Designing a small binder against telomeric repeat-binding factor 2

A phenylalanine sits in one of the loops that make up this site on the target, listed as telomeric repeat-binding factor 2. Facing it is a helical binder of 67 residues.

Target sequence: MKKKILSMLLVGTMALSMTACGSGKESGVSEAEYDKVVKERDQYKEELEEIKKKEEESKETKEFKVGETWEVDGKFKVTVNSVIATDYRNQFDESNPAAVYVINYTYENIGLKEDLYVNFESKVVDNAGKVASSYPGDTEKYPESVPTGAFCEAEVTIGVENAGSFKDYVSIYDDDYNEYSAIFNLEVQ

Starting binder: DIIEKIIKEAVKPLNLDDKKKEQLYNYLRDKVYKVFYKKGHGVDPEVYVKFIIDDAMNIIAKVLKKQ

Here is the predicted structure of the unmutated complex.
Amino acid sequence: MKKKILSMLLVGTMALSMTACGSGKESGVSEAEYDKVVKERDQYKEELEEIKKKEEESKETKEFKVGETWEVDGKFKVTVNSVIATDYRNQFDESNPAAVYVINYTYENIGLKEDLYVNFESKVVDNAGKVASSYPGDTEKYPESVPTGAFCEAEVTIGVENAGSFKDYVSIYDDDYNEYSAIFNLEVQ
Amino acid sequence: DIIEKIIKEAVKPLNLDDKKKEQLYNYLRDKVYKVFYKKGHGVDPEVYVKFIIDDAMNIIAKVLKKQ
Repeated sequence: MKKKILSMLLVGTMALSMTACGSGKESGVSEAEYDKVVKERDQYKEELEEIKKKEEESKETKEFKVGETWEVDGKFKVTVNSVIATDYRNQFDESNPAAVYVINYTYENIGLKEDLYVNFESKVVDNAGKVASSYPGDTEKYPESVPTGAFCEAEVTIGVENAGSFKDYVSIYDDDYNEYSAIFNLEVQ
Repeated sequence: DIIEKIIKEAVKPLNLDDKKKEQLYNYLRDKVYKVFYKKGHGVDPEVYVKFIIDDAMNIIAKVLKKQ
């Protein structure tokens, strides 16, 4: 798709250059030749606008809650199944979070050729707007890379300085490196 | 996976009770995955495995000193 767009731009640019330089050879460029170049330019402009619109739609960030599914047709889906507060604390971790949450989620690779891996612990913002991070919890449901047609149920554990609701920012790239982003607005059920 | 097996084998022979071993494993695993989760191409996992083992052994040595 991008190669086709680049080729059309190059052809259009050459045609414009030729029409700009064509004034001296014959009594000017024929009306039919000029009309053809203008028509092709307008067609390329329309195609470029359509492609821009598609790229903007793929970059739209959507928001979800526990139980709601983020799906990109033919590519993937992601659902946060539950969020639970835990009293578990790790004696080797010196942080003192106000709360520790376990996020249970499922993701499925519907049609990506590349394996899909979704991690919910990398970009978390707590109830006061402070960045949170993973916490060394005791769950054994680790996220794994999954091939086309497979799914993974996983759990990750986070620690926050400010208890309450939190936001989890997730990004997934497709096989063409288009980025899809979502915000999961999460809280204990 | 192979990284998780390496961490388990490093923790297994330590003179710690089972609860401490479990918590040390979970702590080491969390540290490893914080480093390893970066979305990136061209990073050799074998290079990271060596750094992970070195970091885990340093943490284990500190735990043993406090015993």

That phenylalanine is F92. Residues numbered 88 and above belong to the target, and lower numbers to the binder. Each design mutates the best binder so far, called the parent sequence. All structures and outcomes are computed, with no experiment behind them.

Design 1. What happens with K to R at position 20, Q to L at 23 and K to R at 34, all in helix 2? Result: The design underperforms in silico, with no reliable pose. The parent's Q23 hydrogen-bonds to Q91 and the R89 backbone. Leucine's side chain cannot, which may outweigh the two conservative swaps.

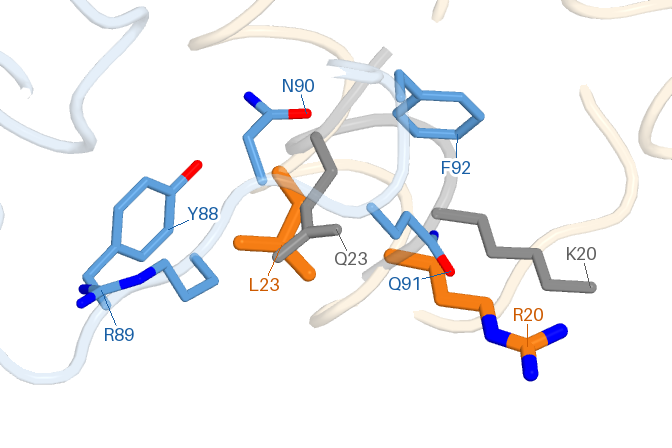
Q to L at 23 and K to R at 20 near Y88 through F92, with old side chains gray, new ones orange and target residues blue. Throughout, dashed lines are the polar contacts of just the one model drawn; the text counts only contacts that most of the models share.

Design 2. How about Q to L at position 23, Y to S at 27 and 37, and V to D at 63? Result: It underperforms in silico and finds no convincing placement. Y27 in helix 2 and V63 in helix 3 both lie against F92 in the parent, so serine and aspartate probably strip away its nonpolar cover.

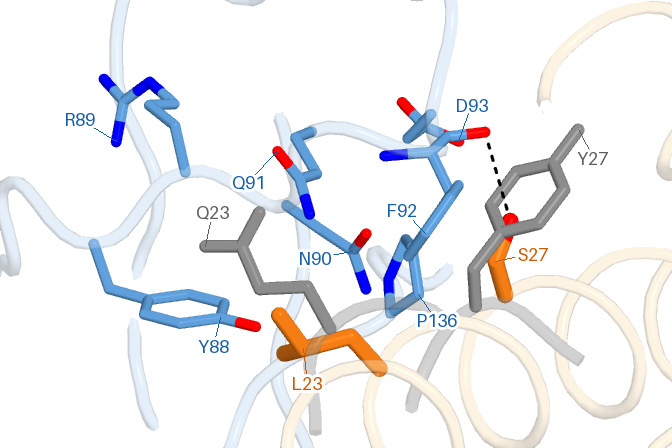
Q to L at 23 and Y to S at 27, near N90, F92 and P136.

Design 3. What follows from D to F at position 30, Y to H at 33 and I to V at 60? Result: This design outperforms in silico and becomes the parent sequence. In helix 2, D30 hydrogen-bonded to S134 but sat near the acidic D93 and E121. Phenylalanine removes that likely repulsion and rests on S134, Y135 and P136. V60 and L64 now reach F92, while H33 makes no lasting contact, so the credit may be shared.

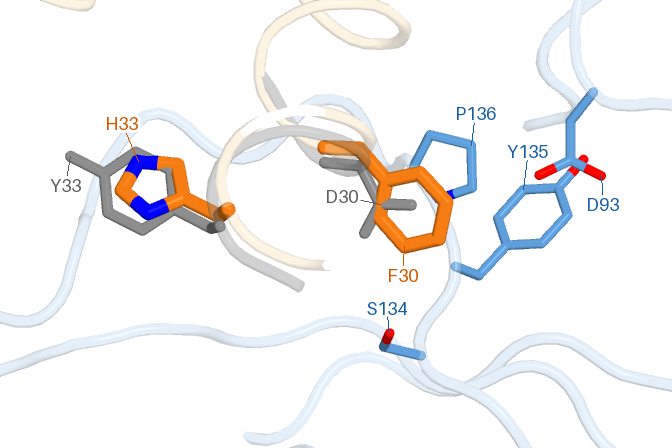
D to F at 30 and Y to H at 33, with D93, S134, Y135 and P136.

Design 4. Next, what of L to I at position 24, Y to E at 27 and V to I at 60? Result: It underperforms badly in silico, without a dependable pose. All three parent residues touch F92. Glutamate is the likeliest culprit, since it replaces a ring with a negative charge beside D93.

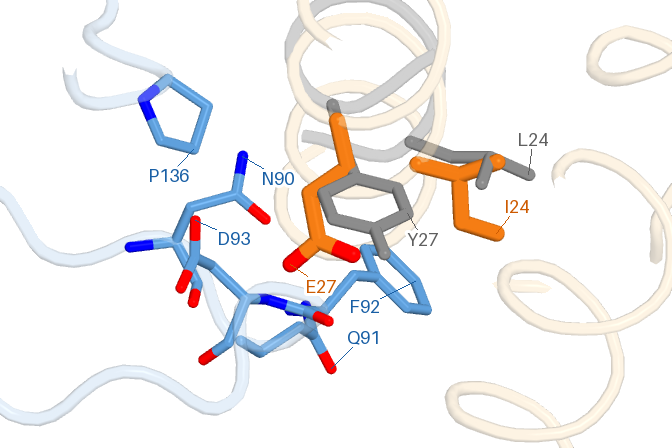
Y to E at 27 and L to I at 24, overlaid on the parent's pose near F92 and D93.

Design 5. How does the binder take Q to W at position 23, F to E at 30 and Y to I at 37? Result: In silico it underperforms heavily, and its placement is uncertain. Tryptophan may crowd the polar loop around Q23, glutamate returns an acid to position 30, and isoleucine cannot make the hydrogen bond from Y37, in a binder loop, to N119.

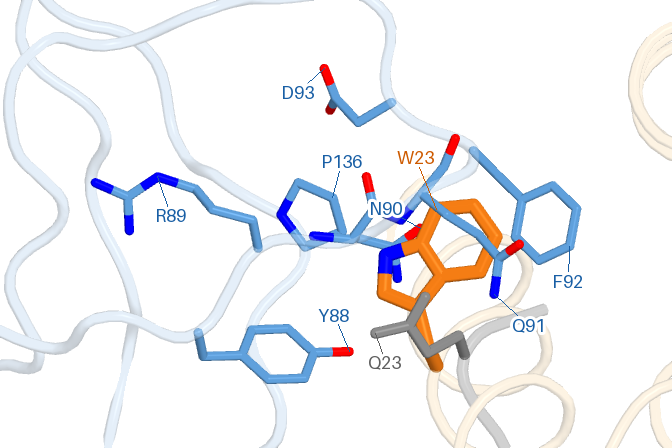
Q to W at 23, overlaid on the parent's pose beside Y88 through D93.

Design 6. What about L to Y at position 24, N to L at 26, R to M at 29 and H to E at 41? Result: The design underperforms by a wide margin in silico. In the parent, L24 meets F92, R29 meets Y142 and N26 only grazes the target. Tyrosine may be too bulky at 24, but with no trustworthy pose the cause stays open.

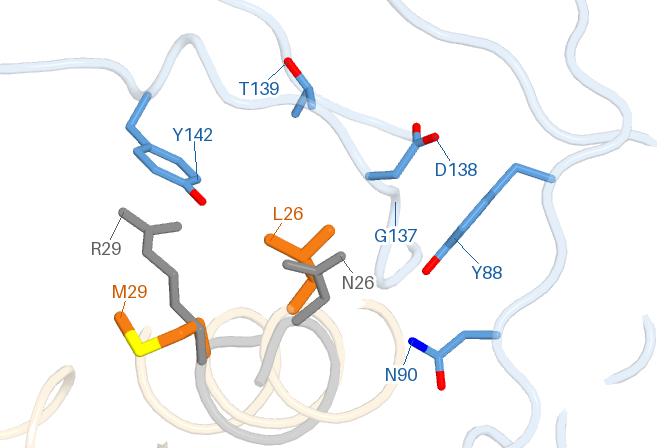
N to L at 26 and R to M at 29, overlaid on the parent's pose near Y88, D138 and Y142.

Design 7. What comes of I to V at position 7, Q to D at 23 and K to P at 38? Result: It strongly outperforms in silico, and all three mutations carry forward. D23 gives up glutamine's bonds to the target backbone and hydrogen-bonds to Y88 and Q91. N26 gains contact with D138, and R29 bonds to the T139 backbone. V7 and P38 stay off the target, so the short hydrogen-bond acceptor at 23 is the likeliest contributor.

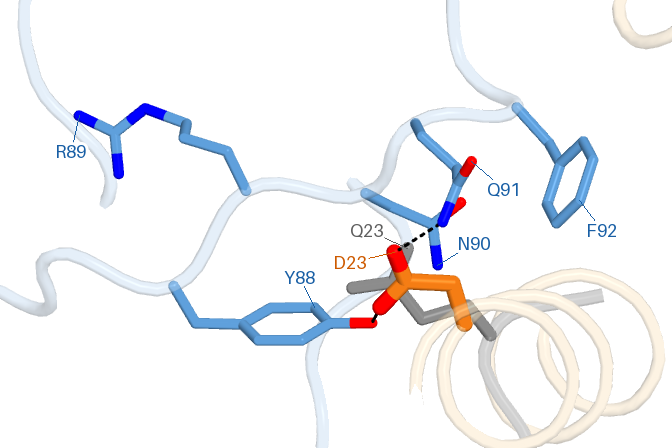
Q to D at 23, beside Y88, N90 and Q91.

Design 8. How do I to V at position 3, K to L at 20 and R to K at 29 fare? Result: Together they underperform in silico. L20 gains contact with F92, and K29 keeps arginine's links to T139, E140 and Y142. A salt bridge from K66 to E94 disappears, which may explain the drop.

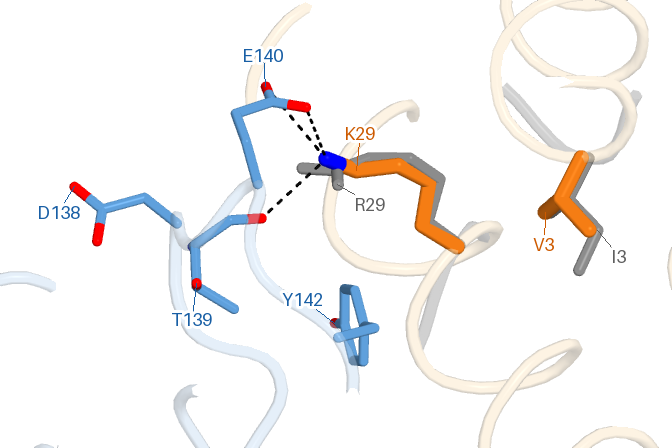
R to K at 29 and I to V at 3, with T139, E140 and Y142.

Design 9. And L to F at position 14, N to D at 15 and R to K at 29? Result: This combination underperforms in silico. Positions 14 and 15 lie in a binder loop off the interface, and K29 preserves arginine's interactions, so the contacts offer no explanation.

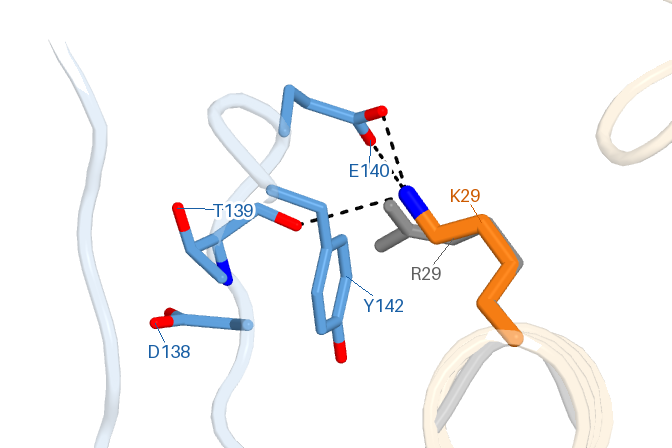
R to K at 29, facing T139, E140 and Y142.

Design 10. What is the effect of Y to F at position 27, K to S at 34 and Q to P at 67? Result: The design underperforms sharply in silico. Lacking the hydroxyl, F27 keeps F92 and D93 but loses N90 and P136. Hydrogen bonds from K34 to S134 and from the terminal Q67 to Q91 vanish, as do R29's links to T139 and E140. These losses plausibly add up.

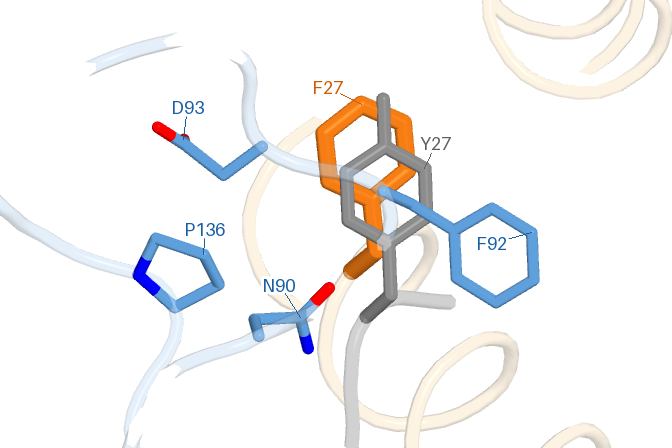
Y to F at 27, with N90, F92, D93 and P136.

Design 11. What happens with K to E at position 20, R to D at 29 and V to L at 63? Result: It underperforms severely in silico. D29 hydrogen-bonds to Y142 but loses T139 and the E140 salt bridge, and an acid probably suits this acidic stretch poorly. L63 still touches F92, yet V60 and L64 no longer do, perhaps displaced by its extra bulk.

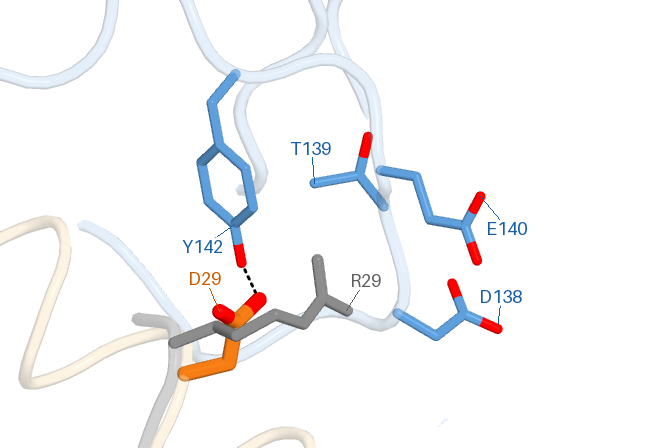
R to D at 29, near D138, E140 and Y142.

Design 12. What about D to S at position 23, F to V at 30 and Y to K at 37? Result: In silico, this one underperforms greatly. The pose shifts. S23 bonds to N90 but loses Y88 and Q91, and K37 leaves Y117. V30 keeps phenylalanine's partners, though it presumably covers them less fully.

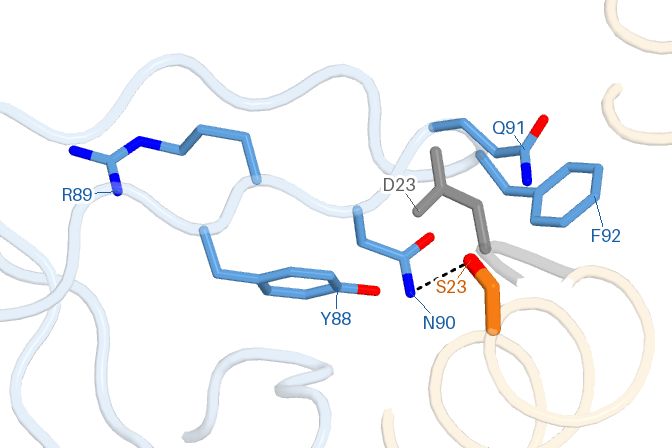
D to S at 23, beside Y88, N90 and Q91.

Design 13. How does D to Q at position 23 fare with N to T at 26, V to L at 63 and L to Y at 64? Result: The set underperforms markedly in silico. Q23 recovers its original bonds, but neither it nor T26 bonds to Y88. In helix 3, L63 stays on F92, Y64 leaves it, and K66 and Q67 lose their partners. Either region could be responsible.

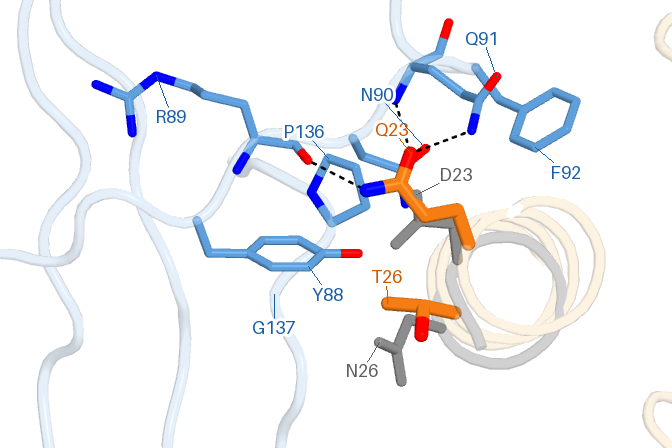
D to Q at 23 and N to T at 26, near Y88, Q91 and G137.

Design 14. What follows from K to R at position 19, K to I at 20 and D to G at 23? Result: It underperforms steeply in silico. I20 reaches F92, but G23 retains only its backbone bond to N90. Glycine has no side chain to offer Y88 or Q91 and may also loosen helix 2.

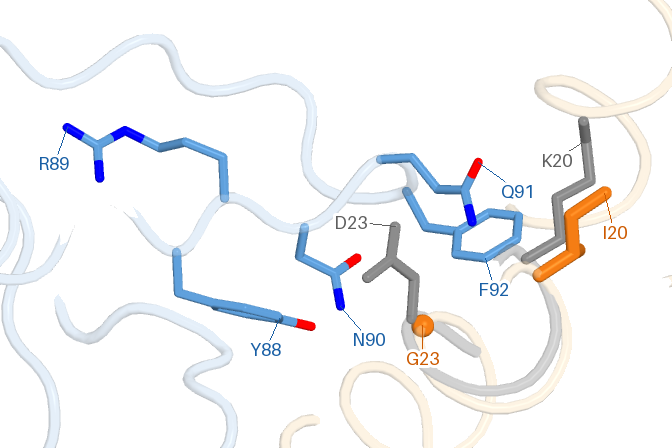
D to G at 23 and K to I at 20, with Y88, Q91 and F92.

Design 15. What of A to V at position 10, K to D at 12, R to K at 29 and I to G at 59? Result: The design outperforms in silico and is the new parent sequence. The contacts do not show why. K29 keeps Y142 but drops T139 and E140, and the other mutations, in helices 1 and 3, are off the interface. Lysine also appears in designs 8 and 9, so it cannot simply take the credit.

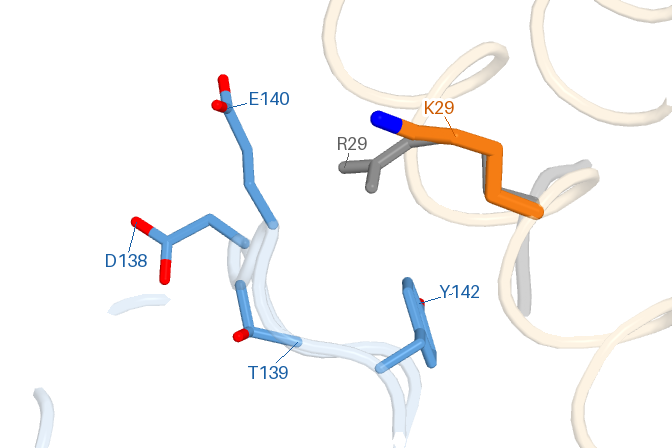
R to K at 29, alongside T139, E140 and Y142.

Design 16. How about Y to F at position 27, F to V at 30, Y to R at 37 and L to Q at 64? Result: It underperforms by a large margin in silico. F27 again loses N90, V30 loses S134 and a backbone bond to Y142, R37 leaves Y117, and polar Q64 only skims F92. Thinner packing across the site is the probable cause.

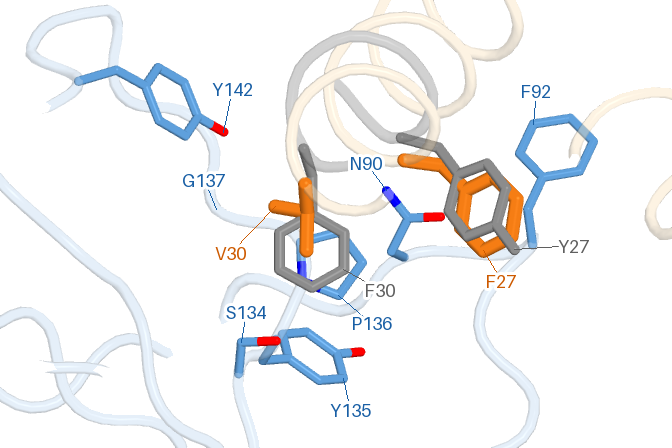
F to V at 30 and Y to F at 27, with N90, F92, S134 and P136.

Design 17. What comes of E to S at position 4, Y to G at 37 and F to I at 51? Result: It roughly matches the parent sequence in silico and is not kept. Positions 4 and 51 are off the interface. G37 gives up Y117, but neighboring P38 moves onto it, which may compensate.

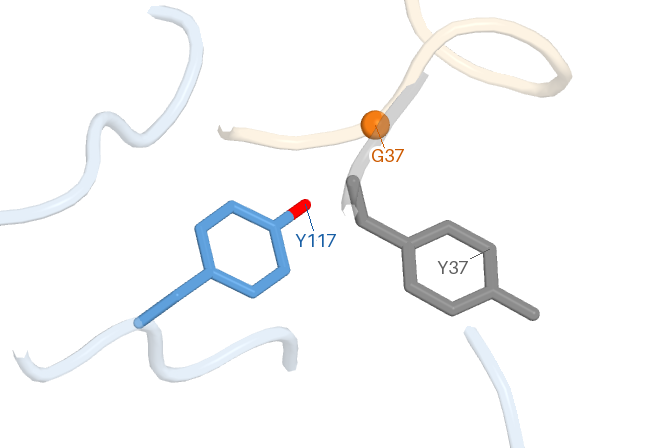
Y to G at 37, next to Y117.

Design 18. What happens with K to D at position 19, K to L at 20, Y to G at 37 and A to P at 61? Result: The design underperforms in silico. L20 meets Q91 and F92, and P38 again covers Y117, but Y27 loses N90 and D93, and V63 loses E94. Proline may distort helix 3, although it makes no target contact itself.

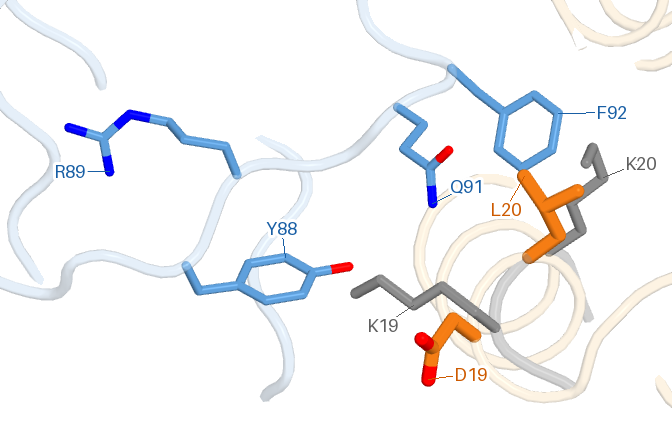
K to L at 20 and K to D at 19, near Y88, Q91 and F92.

The best binder overall is design 15, which also carries the mutations of designs 3 and 7. It far outperforms the start in silico, with a confidently predicted interface.

Final binder: DIIEKIVKEVVDPLNLDDKKKEDLYNYLKFKVHKVFYPKGHGVDPEVYVKFIIDDAMNGVAKVLKKQ

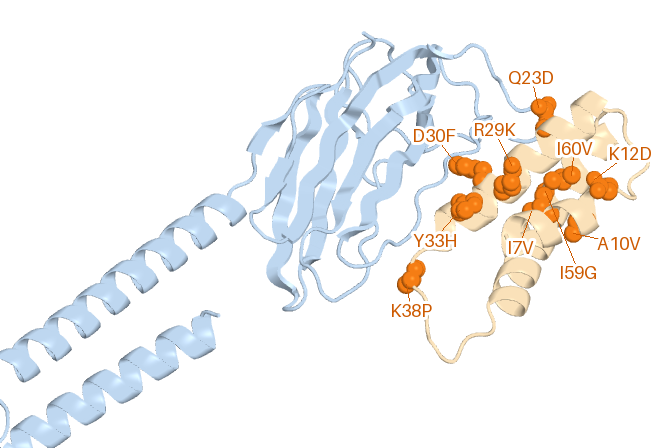
The final complex, with the target pale blue, the binder pale orange and side chains that differ from the start as orange spheres.

So what does this target want? Mutations always come in groups here, so each preference is an inference. The predictions favor a nonpolar cradle for F92, built from the binder's L24, Y27, V60, V63 and L64, with tyrosine at 27 also reaching N90. They favor aspartate at 23 and asparagine at 26 for hydrogen bonds to Y88, with D23 also holding Q91. Phenylalanine suits position 30, over S134 through P136, and a long basic side chain suits 29, against Y142. K66 and Q67 add polar links to E94 and Q91, while Y37 appears dispensable when P38 covers Y117.

The predictions disfavor acids at binder positions 27, 29 and 30, greasy or tiny side chains at 23, and polar or bulkier replacements in the cradle. Extra nonpolar contact from position 20 never accompanies a predicted gain.